Client: The target is a DUF1844 domain-containing protein from Rhodopirellula bahusiensis: MEQIEEMGSKITTAFASGKPNDAHGELHEIGHLIECLPELAKKADLSSEQQDTVSEATEALMNAFGELDNTLHGGEEVDVDIVFEKISTQLKTLQPML

The starting antibody Fv is: VH: EVQLLESGGGVVQPGGSLRLSCAASGFVMLLLIMNWVRQAPGRGLEWVSAIGYGDDDIYYADSVKGRFTISRDNSKNTLYLQMNSLRAEDTAVYYCAKFRSKAGGRFKNTDSQYWGQGTLVTVSS VL: DIVMTQSPLSLPVTPGEPASISCRSSQSLLHSNGNTYLDWYLQKPGQSPQLLIYLVSNRASGVPDRFSGSGSGTDFTLKISRVEAEDVGVYYCMQSLEYPYTFGQGTRLEIK

Structure prediction before any mutation:
């Protein structure tokens, strides 16, 4: 979780400065960190219900960061504020669990 | 429905302290930049402070630096403004607000902006 | 700090007639990303400010098309093509290019 939050901070700083291209590398790499969360939940002996919550949050995070990355590469344009609200929701869910 | 609800305003003597709170509902503020804006009675708007997600994302107007401290508690989804060494010129309605992201490039951020109703701070002897 | 200067500060209008408000910044509001960070707000009597126009000329959701914004660099204009009674309030321009964000002094629009 700490590496994801650190990389998320770099991404938010780039967007807050009006320079989203500065986060290109972080947007490419953060998916690899997020994909590890379900396995980390198993290693932490979280309950079956907690592991389901982590898996759902992981999927939502992958979709949200994927939207940002897709827009950088010429894909569908998205509203940054809406996407960051989605990411904030999922990170808040995950923070007390991992 | 998104709401921002300020509280903690009141009457205080010069040199006193107050802590303002802004509770957010309908959205999670974690990665968002939150702001305080004030308006003296019969006067215009003045931006006061902002706080973002990262360690160095805290900003103040010169008129309040060293006296005011912005903070937030993400577990309570609440923004704070600690106001110390208050002066008569700090008398104002204080709003919390979320402004639009600066974004850039191919990104859009149309009307994702929220304001609270404001809380009155009166600094008077 | 970027100084924002509005004119006029008081604007009495007859219903149905046009209104125009000028805003000038002490430096260019153009960002290297190509956006110009100039917004317009309306504060109706007894209410919190509400966004009207963002990035010079884009109307916020729910804002009638009688409102339009224009300008570039340091000079900006808000126009109301036909003023209605509900348009009464104080209009502010704001720059969000850099901290500290700064507002114009406000233009009070009133119906004669």

Where do they meet?

Consultant: Every structure and binding verdict here comes from computation rather than experiment. H: and L: mark the antibody's heavy and light chains, each numbered sequentially; unprefixed residues are the target's.

The site is mostly helical. In CDR-H1, H:Leu31 rests against Thr12, Ile87, Ser88 and Leu91. In CDR-H3, H:Phe107 occupies a hydrophobic patch including Phe15, Leu68, Val78 and Val80, while H:Lys98 forms a salt bridge with Asp81. CDR-L1 reaches Ser17 to Lys19. Each step modifies the parent, the best design so far.

Client: In the model, does H:Lys102Tyr tighten or loosen the complex?

Consultant: It loosens it greatly. This CDR-H3 lysine lies against Ala16, Ser17 and Gly18, where a helix ends. With tyrosine there is no reliable pose, perhaps because a rigid ring fits less easily than a flexible chain.

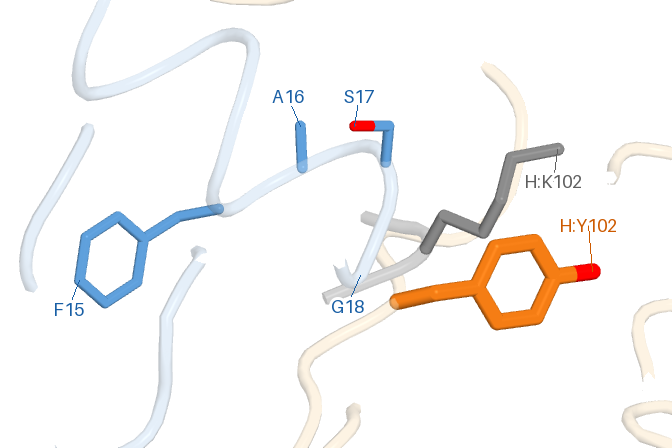
H:Lys102Tyr, with the old side chain gray, the new one orange, and target residues Phe15 to Gly18 blue. These views use one predicted model apiece and draw its polar contacts as dashes; the discussion ignores those that don't recur across predictions.

Client: Give a verdict on H:Thr110Leu, L:His31Tyr and L:Ser32Thr: tighter, looser or the same?

Consultant: Much looser, by prediction. In the parent, H:Thr110 hydrogen-bonds to Asp79, L:His31 bonds to the Ser17 backbone, and L:Ser32 grazes Lys19. Leucine lacks threonine's hydroxyl, a possible cost, but the variant's placement is uncertain and no substitution is isolated.

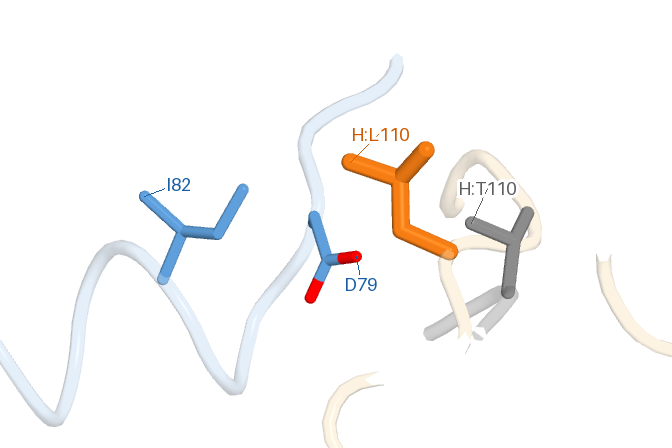
H:Thr110Leu beside Asp79 and Ile82.

Client: True or false: H:Val28Phe, H:Lys98Arg and H:Phe107Val would boost affinity.

Consultant: False; predicted affinity drops sharply, leaving no dependable pose. H:Val28 packs against Ser88, Thr89 and Lys92 in the parent, and H:Lys98 pairs with Asp81. Shrinking H:Phe107 probably underfills its hydrophobic patch, though either other change could contribute.

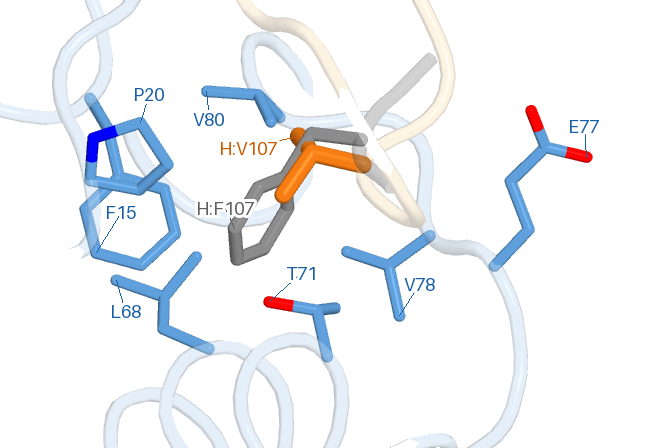
H:Phe107Val among Phe15, Leu68, Val78 and Val80.

Client: Would H:Leu30Arg, H:Leu31Arg and H:Ile33Leu help or hurt?

Consultant: Hurt badly, in a prediction that cannot place the variant confidently. Both original leucines touch Ser88 and Leu91, while H:Ile33 just brushes Ala16. Putting charged arginines against that partly hydrophobic surface may be costly.

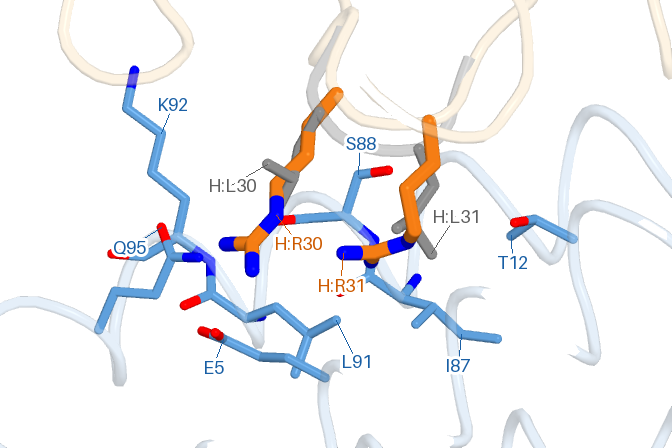
H:Leu30Arg and H:Leu31Arg, overlaid on the parent's pose, near Thr12, Ile87, Ser88 and Leu91.

Client: True or false: H:Leu30Thr strengthens binding.

Consultant: True, modelled binding improves, and this becomes the parent. The smaller, polar threonine keeps Ser88 but gives up Leu91. Nearby, H:Leu31 trades Leu91 for Phe84 and H:Tyr53 gains Thr12, while H:Leu32 leaves Phe84 and H:Ser101 loses a hydrogen bond to Asp81. This mixed exchange does not clearly explain the gain.

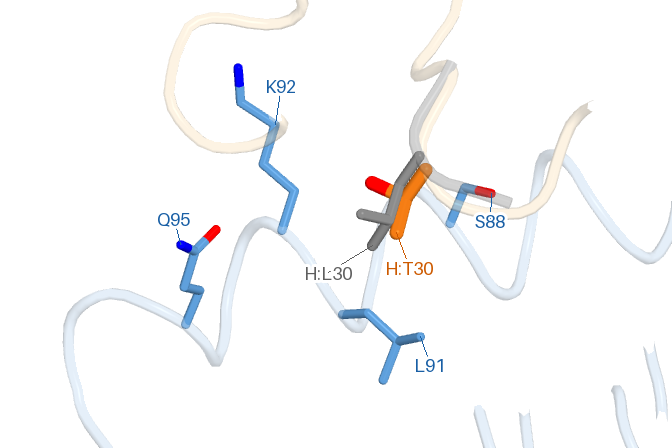
H:Leu30Thr with Ser88, Leu91, Lys92 and Gln95.

Client: What's the verdict on H:Leu31Phe with H:Arg100Lys?

Consultant: Unfavourable, with far weaker predicted binding and no trustworthy pose. H:Leu31 sits among Thr12, Phe84 and Ile87, whereas H:Arg100 hardly reaches Asp81. Crowding by the larger ring is plausible, though unproven by this pair.

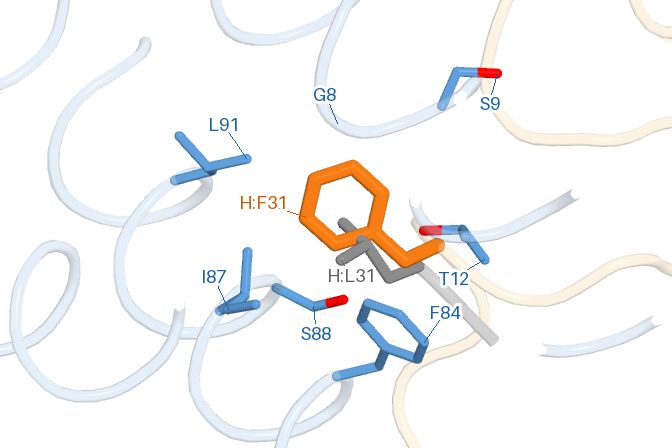
H:Leu31Phe among Thr12, Phe84, Ile87 and Leu91.

Client: Do H:Thr30Asn and H:Ala103Trp tighten or loosen the modelled complex?

Consultant: They loosen it severely, and its geometry becomes uncertain. The parent's H:Thr30 touches Ser88, and H:Ala103, in CDR-H3, touches Val80. Tryptophan may be too bulky there, although asparagine could share the blame.

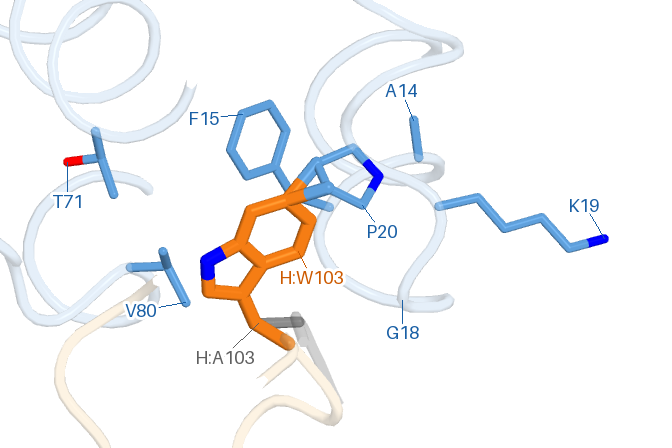
H:Ala103Trp near Phe15, Pro20 and Val80.

Client: Tighter, looser or the same with H:Asp57Ser, H:Phe107Thr and L:Asn33Tyr?

Consultant: Far looser in the model, without a convincing pose. In the parent, H:Asp57 hydrogen-bonds to Thr13 and L:Asn33 to the Gly18 backbone. Both bonds are at risk, and small, polar threonine seems a poor replacement for H:Phe107 in its greasy patch. The effects cannot be separated.

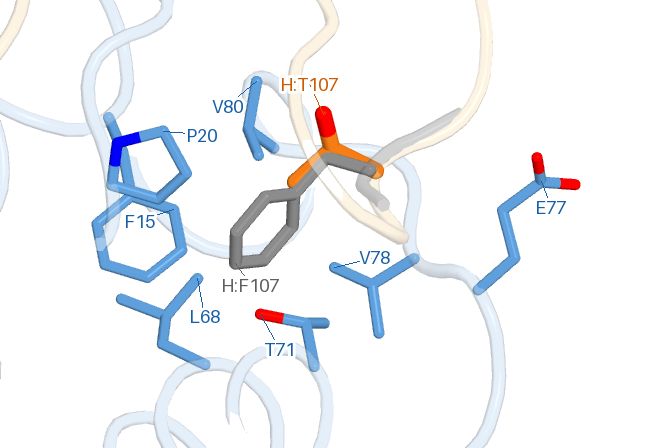
H:Phe107Thr facing Phe15, Leu68, Thr71 and Val78.

Client: True or false: H:Ser101Ala would boost affinity.

Consultant: False; computed affinity falls steeply. Yet alanine keeps this CDR-H3 position's packing against Val80 and backbone hydrogen bond to Asp81. Elsewhere, H:Thr110 loses its bond to Asp81, H:Tyr53 leaves Thr12, and H:Leu32 replaces H:Leu31 against Phe84. Since only a hydroxyl is removed, I infer that it helps organise the loop; its direct contacts do not explain the loss.

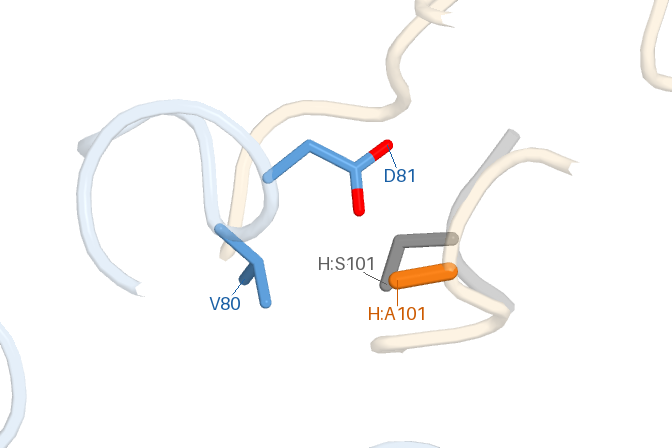
H:Ser101Ala beside Val80 and Asp81.

Client: Would H:Tyr53His with H:Ser112His help or hurt?

Consultant: Help, the prediction says, and both enter the parent. In CDR-H2, tyrosine lies along Glu5, Gly8, Ser9 and Thr12. Histidine instead packs against and hydrogen-bonds with Glu6, Ser9, Lys10 and Thr13, so a compact polar ring may suit this helix. H:His112 keeps serine's contact with Asp81 and adds Ile82.

The pose also shifts: H:Phe27 gains Phe84, Glu85 and Ser88, while its neighbours lose some packing. Neither histidine can take sole credit.

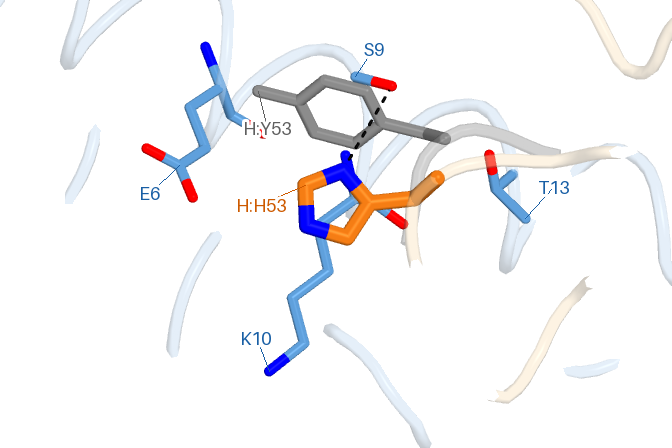
H:Tyr53His near Glu6, Ser9, Lys10 and Thr13, with the old binder overlaid on the new pose.

Client: True or false: H:Ala103Tyr strengthens binding.

Consultant: False; predicted binding gets much weaker, with no credible pose. Alanine only skims Phe15, Ala16, Gly18 and Val80, but light contact need not mean spare room. This single substitution suggests a size limit, consistent with the earlier tryptophan.

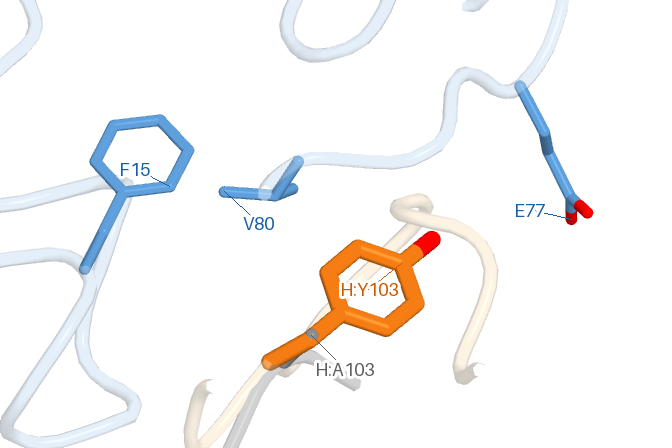
H:Ala103Tyr with Phe15, Glu77 and Val80.

Client: What's the verdict on H:Ala103Tyr combined with H:Arg106Ala and H:Phe107Asn?

Consultant: Very unfavourable in the model, which leaves the placement unresolved. Alanine cannot reproduce the hydrogen bonds from H:Arg106 to the Gly74 and Gly75 backbone, and asparagine lacks the hydrophobic ring of H:Phe107. However, the tyrosine alone already causes a large loss, so their own costs remain unknown.

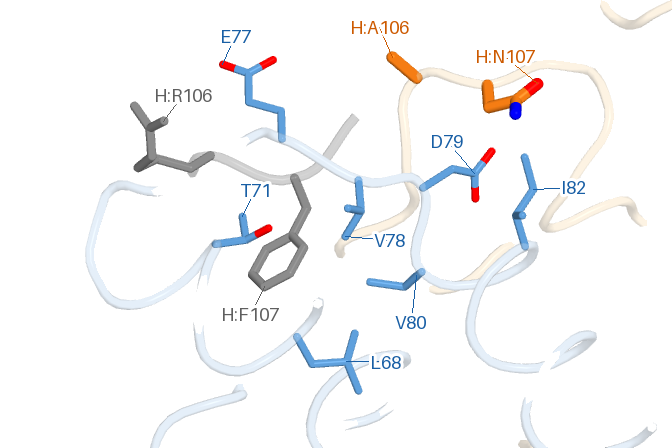
H:Phe107Asn and H:Arg106Ala, overlaid on the parent's pose, near Leu68, Thr71, Glu77 and Val78.

Client: Do H:Gly26Glu, H:Asp57Tyr and H:Asn109Asp tighten or loosen the complex?

Consultant: They tighten the modelled complex, and all join the parent. Where glycine scarcely meets Lys92, H:Glu26 forms a salt bridge. H:Tyr57 keeps aspartate's packing against Thr13 and extends to Ser17. H:Asp109, like the asparagine, only grazes Asp79. The charge pairing and broader packing may outweigh lost hydrogen bonds from H:Thr30 and H:His53 to Ser9 and from the H:Ser101 backbone to Asp81, but the credit belongs to the set.

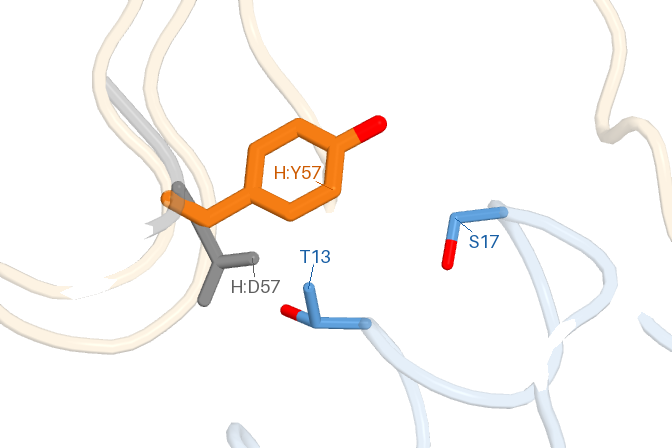
H:Asp57Tyr beside Thr13 and Ser17.

Client: Give a verdict on H:Val28Asp, H:Ser101Val and H:His112Ser: tighter, looser or the same?

Consultant: Much looser, as computed, with no secure pose. The parent's H:Val28 lies against Ser88 and Lys92, H:Ser101 hydrogen-bonds to Asp81, and H:His112 covers Asp81 and Ile82. Losing the serine hydroxyl again may matter, as may reduced packing at the other positions.

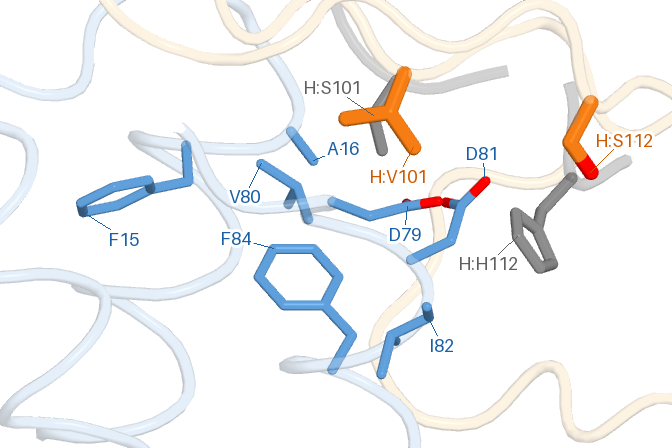
H:Ser101Val and H:His112Ser around Ala16, Val80, Asp81 and Ile82.

Client: True or false: H:Leu31Arg, H:Gly52Arg and H:Arg106Lys would boost affinity.

Consultant: False; expected affinity plunges, and the new contacts cannot be trusted. Arginine brings charge to the largely hydrophobic seat of H:Leu31, and bulk to where H:Gly52 brushes Thr13. Lysine may not match the bonds from H:Arg106 to the Thr71, Gly74 and Gly75 backbone. Any of these could be responsible.

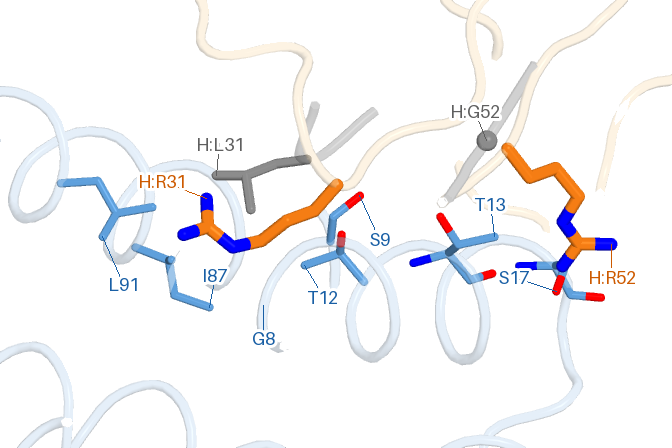
H:Leu31Arg and H:Gly52Arg, overlaid on the parent's pose, near Thr12, Thr13, Ile87 and Leu91.

Client: Would H:Lys108Phe help or hurt?

Consultant: Hurt, by prediction, so the parent stays. Lysine runs along Glu77, Val78 and Asp79, its backbone bonding to that of Val78. Phenylalanine loses that bond and the Glu77 contact. H:Arg106 also leaves Gly74 and H:Ala103 leaves Val80, despite new contacts from H:Ser101 through H:Ala103. A flexible, positive side chain probably suits this acidic loop better.

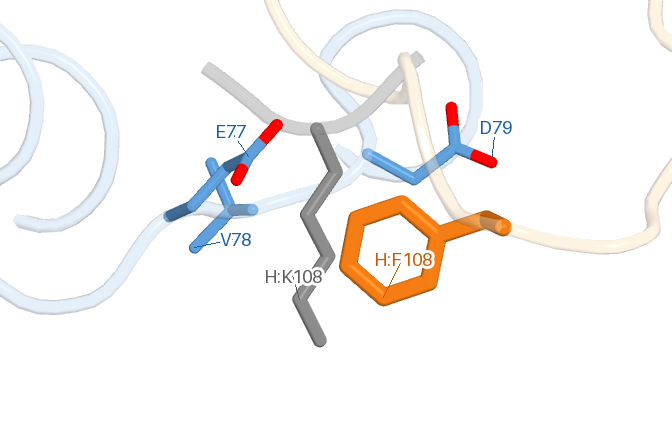
H:Lys108Phe along Glu77, Val78 and Asp79, with the old binder overlaid on the new pose.

Client: Which design comes out best?

Consultant: The one carrying H:Gly26Glu, H:Leu30Thr, H:Tyr53His, H:Asp57Tyr, H:Asn109Asp and H:Ser112His. It is predicted to bind far better than the start, through a confidently modelled interface.

Its sequence is: VH: EVQLLESGGGVVQPGGSLRLSCAASEFVMTLLIMNWVRQAPGRGLEWVSAIGHGDDYIYYADSVKGRFTISRDNSKNTLYLQMNSLRAEDTAVYYCAKFRSKAGGRFKDTDHQYWGQGTLVTVSS VL: DIVMTQSPLSLPVTPGEPASISCRSSQSLLHSNGNTYLDWYLQKPGQSPQLLIYLVSNRASGVPDRFSGSGSGTDFTLKISRVEAEDVGVYYCMQSLEYPYTFGQGTRLEIK

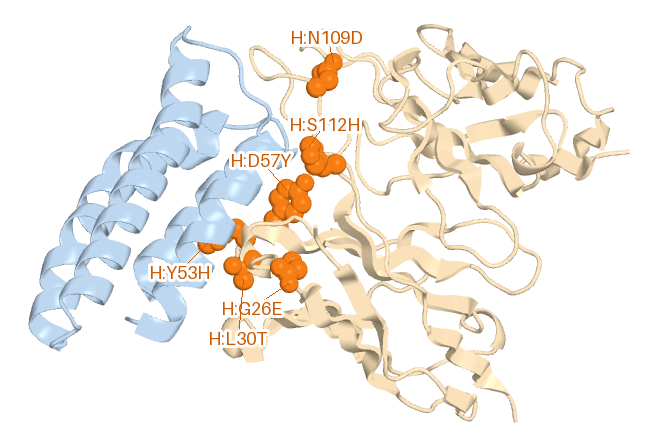
The whole final complex, with the target pale blue, the binder pale orange, and side chains that differ from the start as orange spheres.

Client: What does this target want from a binder?

Consultant: The predictions favour an interface carried by the heavy chain, with hydrophobic anchors: leucine at H:31 against Ile87 and Leu91, and phenylalanine at H:107 against Phe15, Leu68 and Val78. Around them, they favour polar partners for Asp79 and Asp81 (H:Lys98, H:Ser101, H:Thr110, H:His112), and positive side chains, H:Arg106 and H:Lys108, along the loop from Gly74 to Asp79. They also favour threonine over leucine at H:30, an acid at H:26 facing Lys92, and the polar rings of H:His53 and H:Tyr57 around Thr13.

Single substitutions argue against tyrosine at H:102 or H:103, phenylalanine at H:108, and removing the H:Ser101 hydroxyl. Combined substitutions suggest, less firmly, avoiding charge or extra bulk at H:31 and smaller or polar side chains at H:107.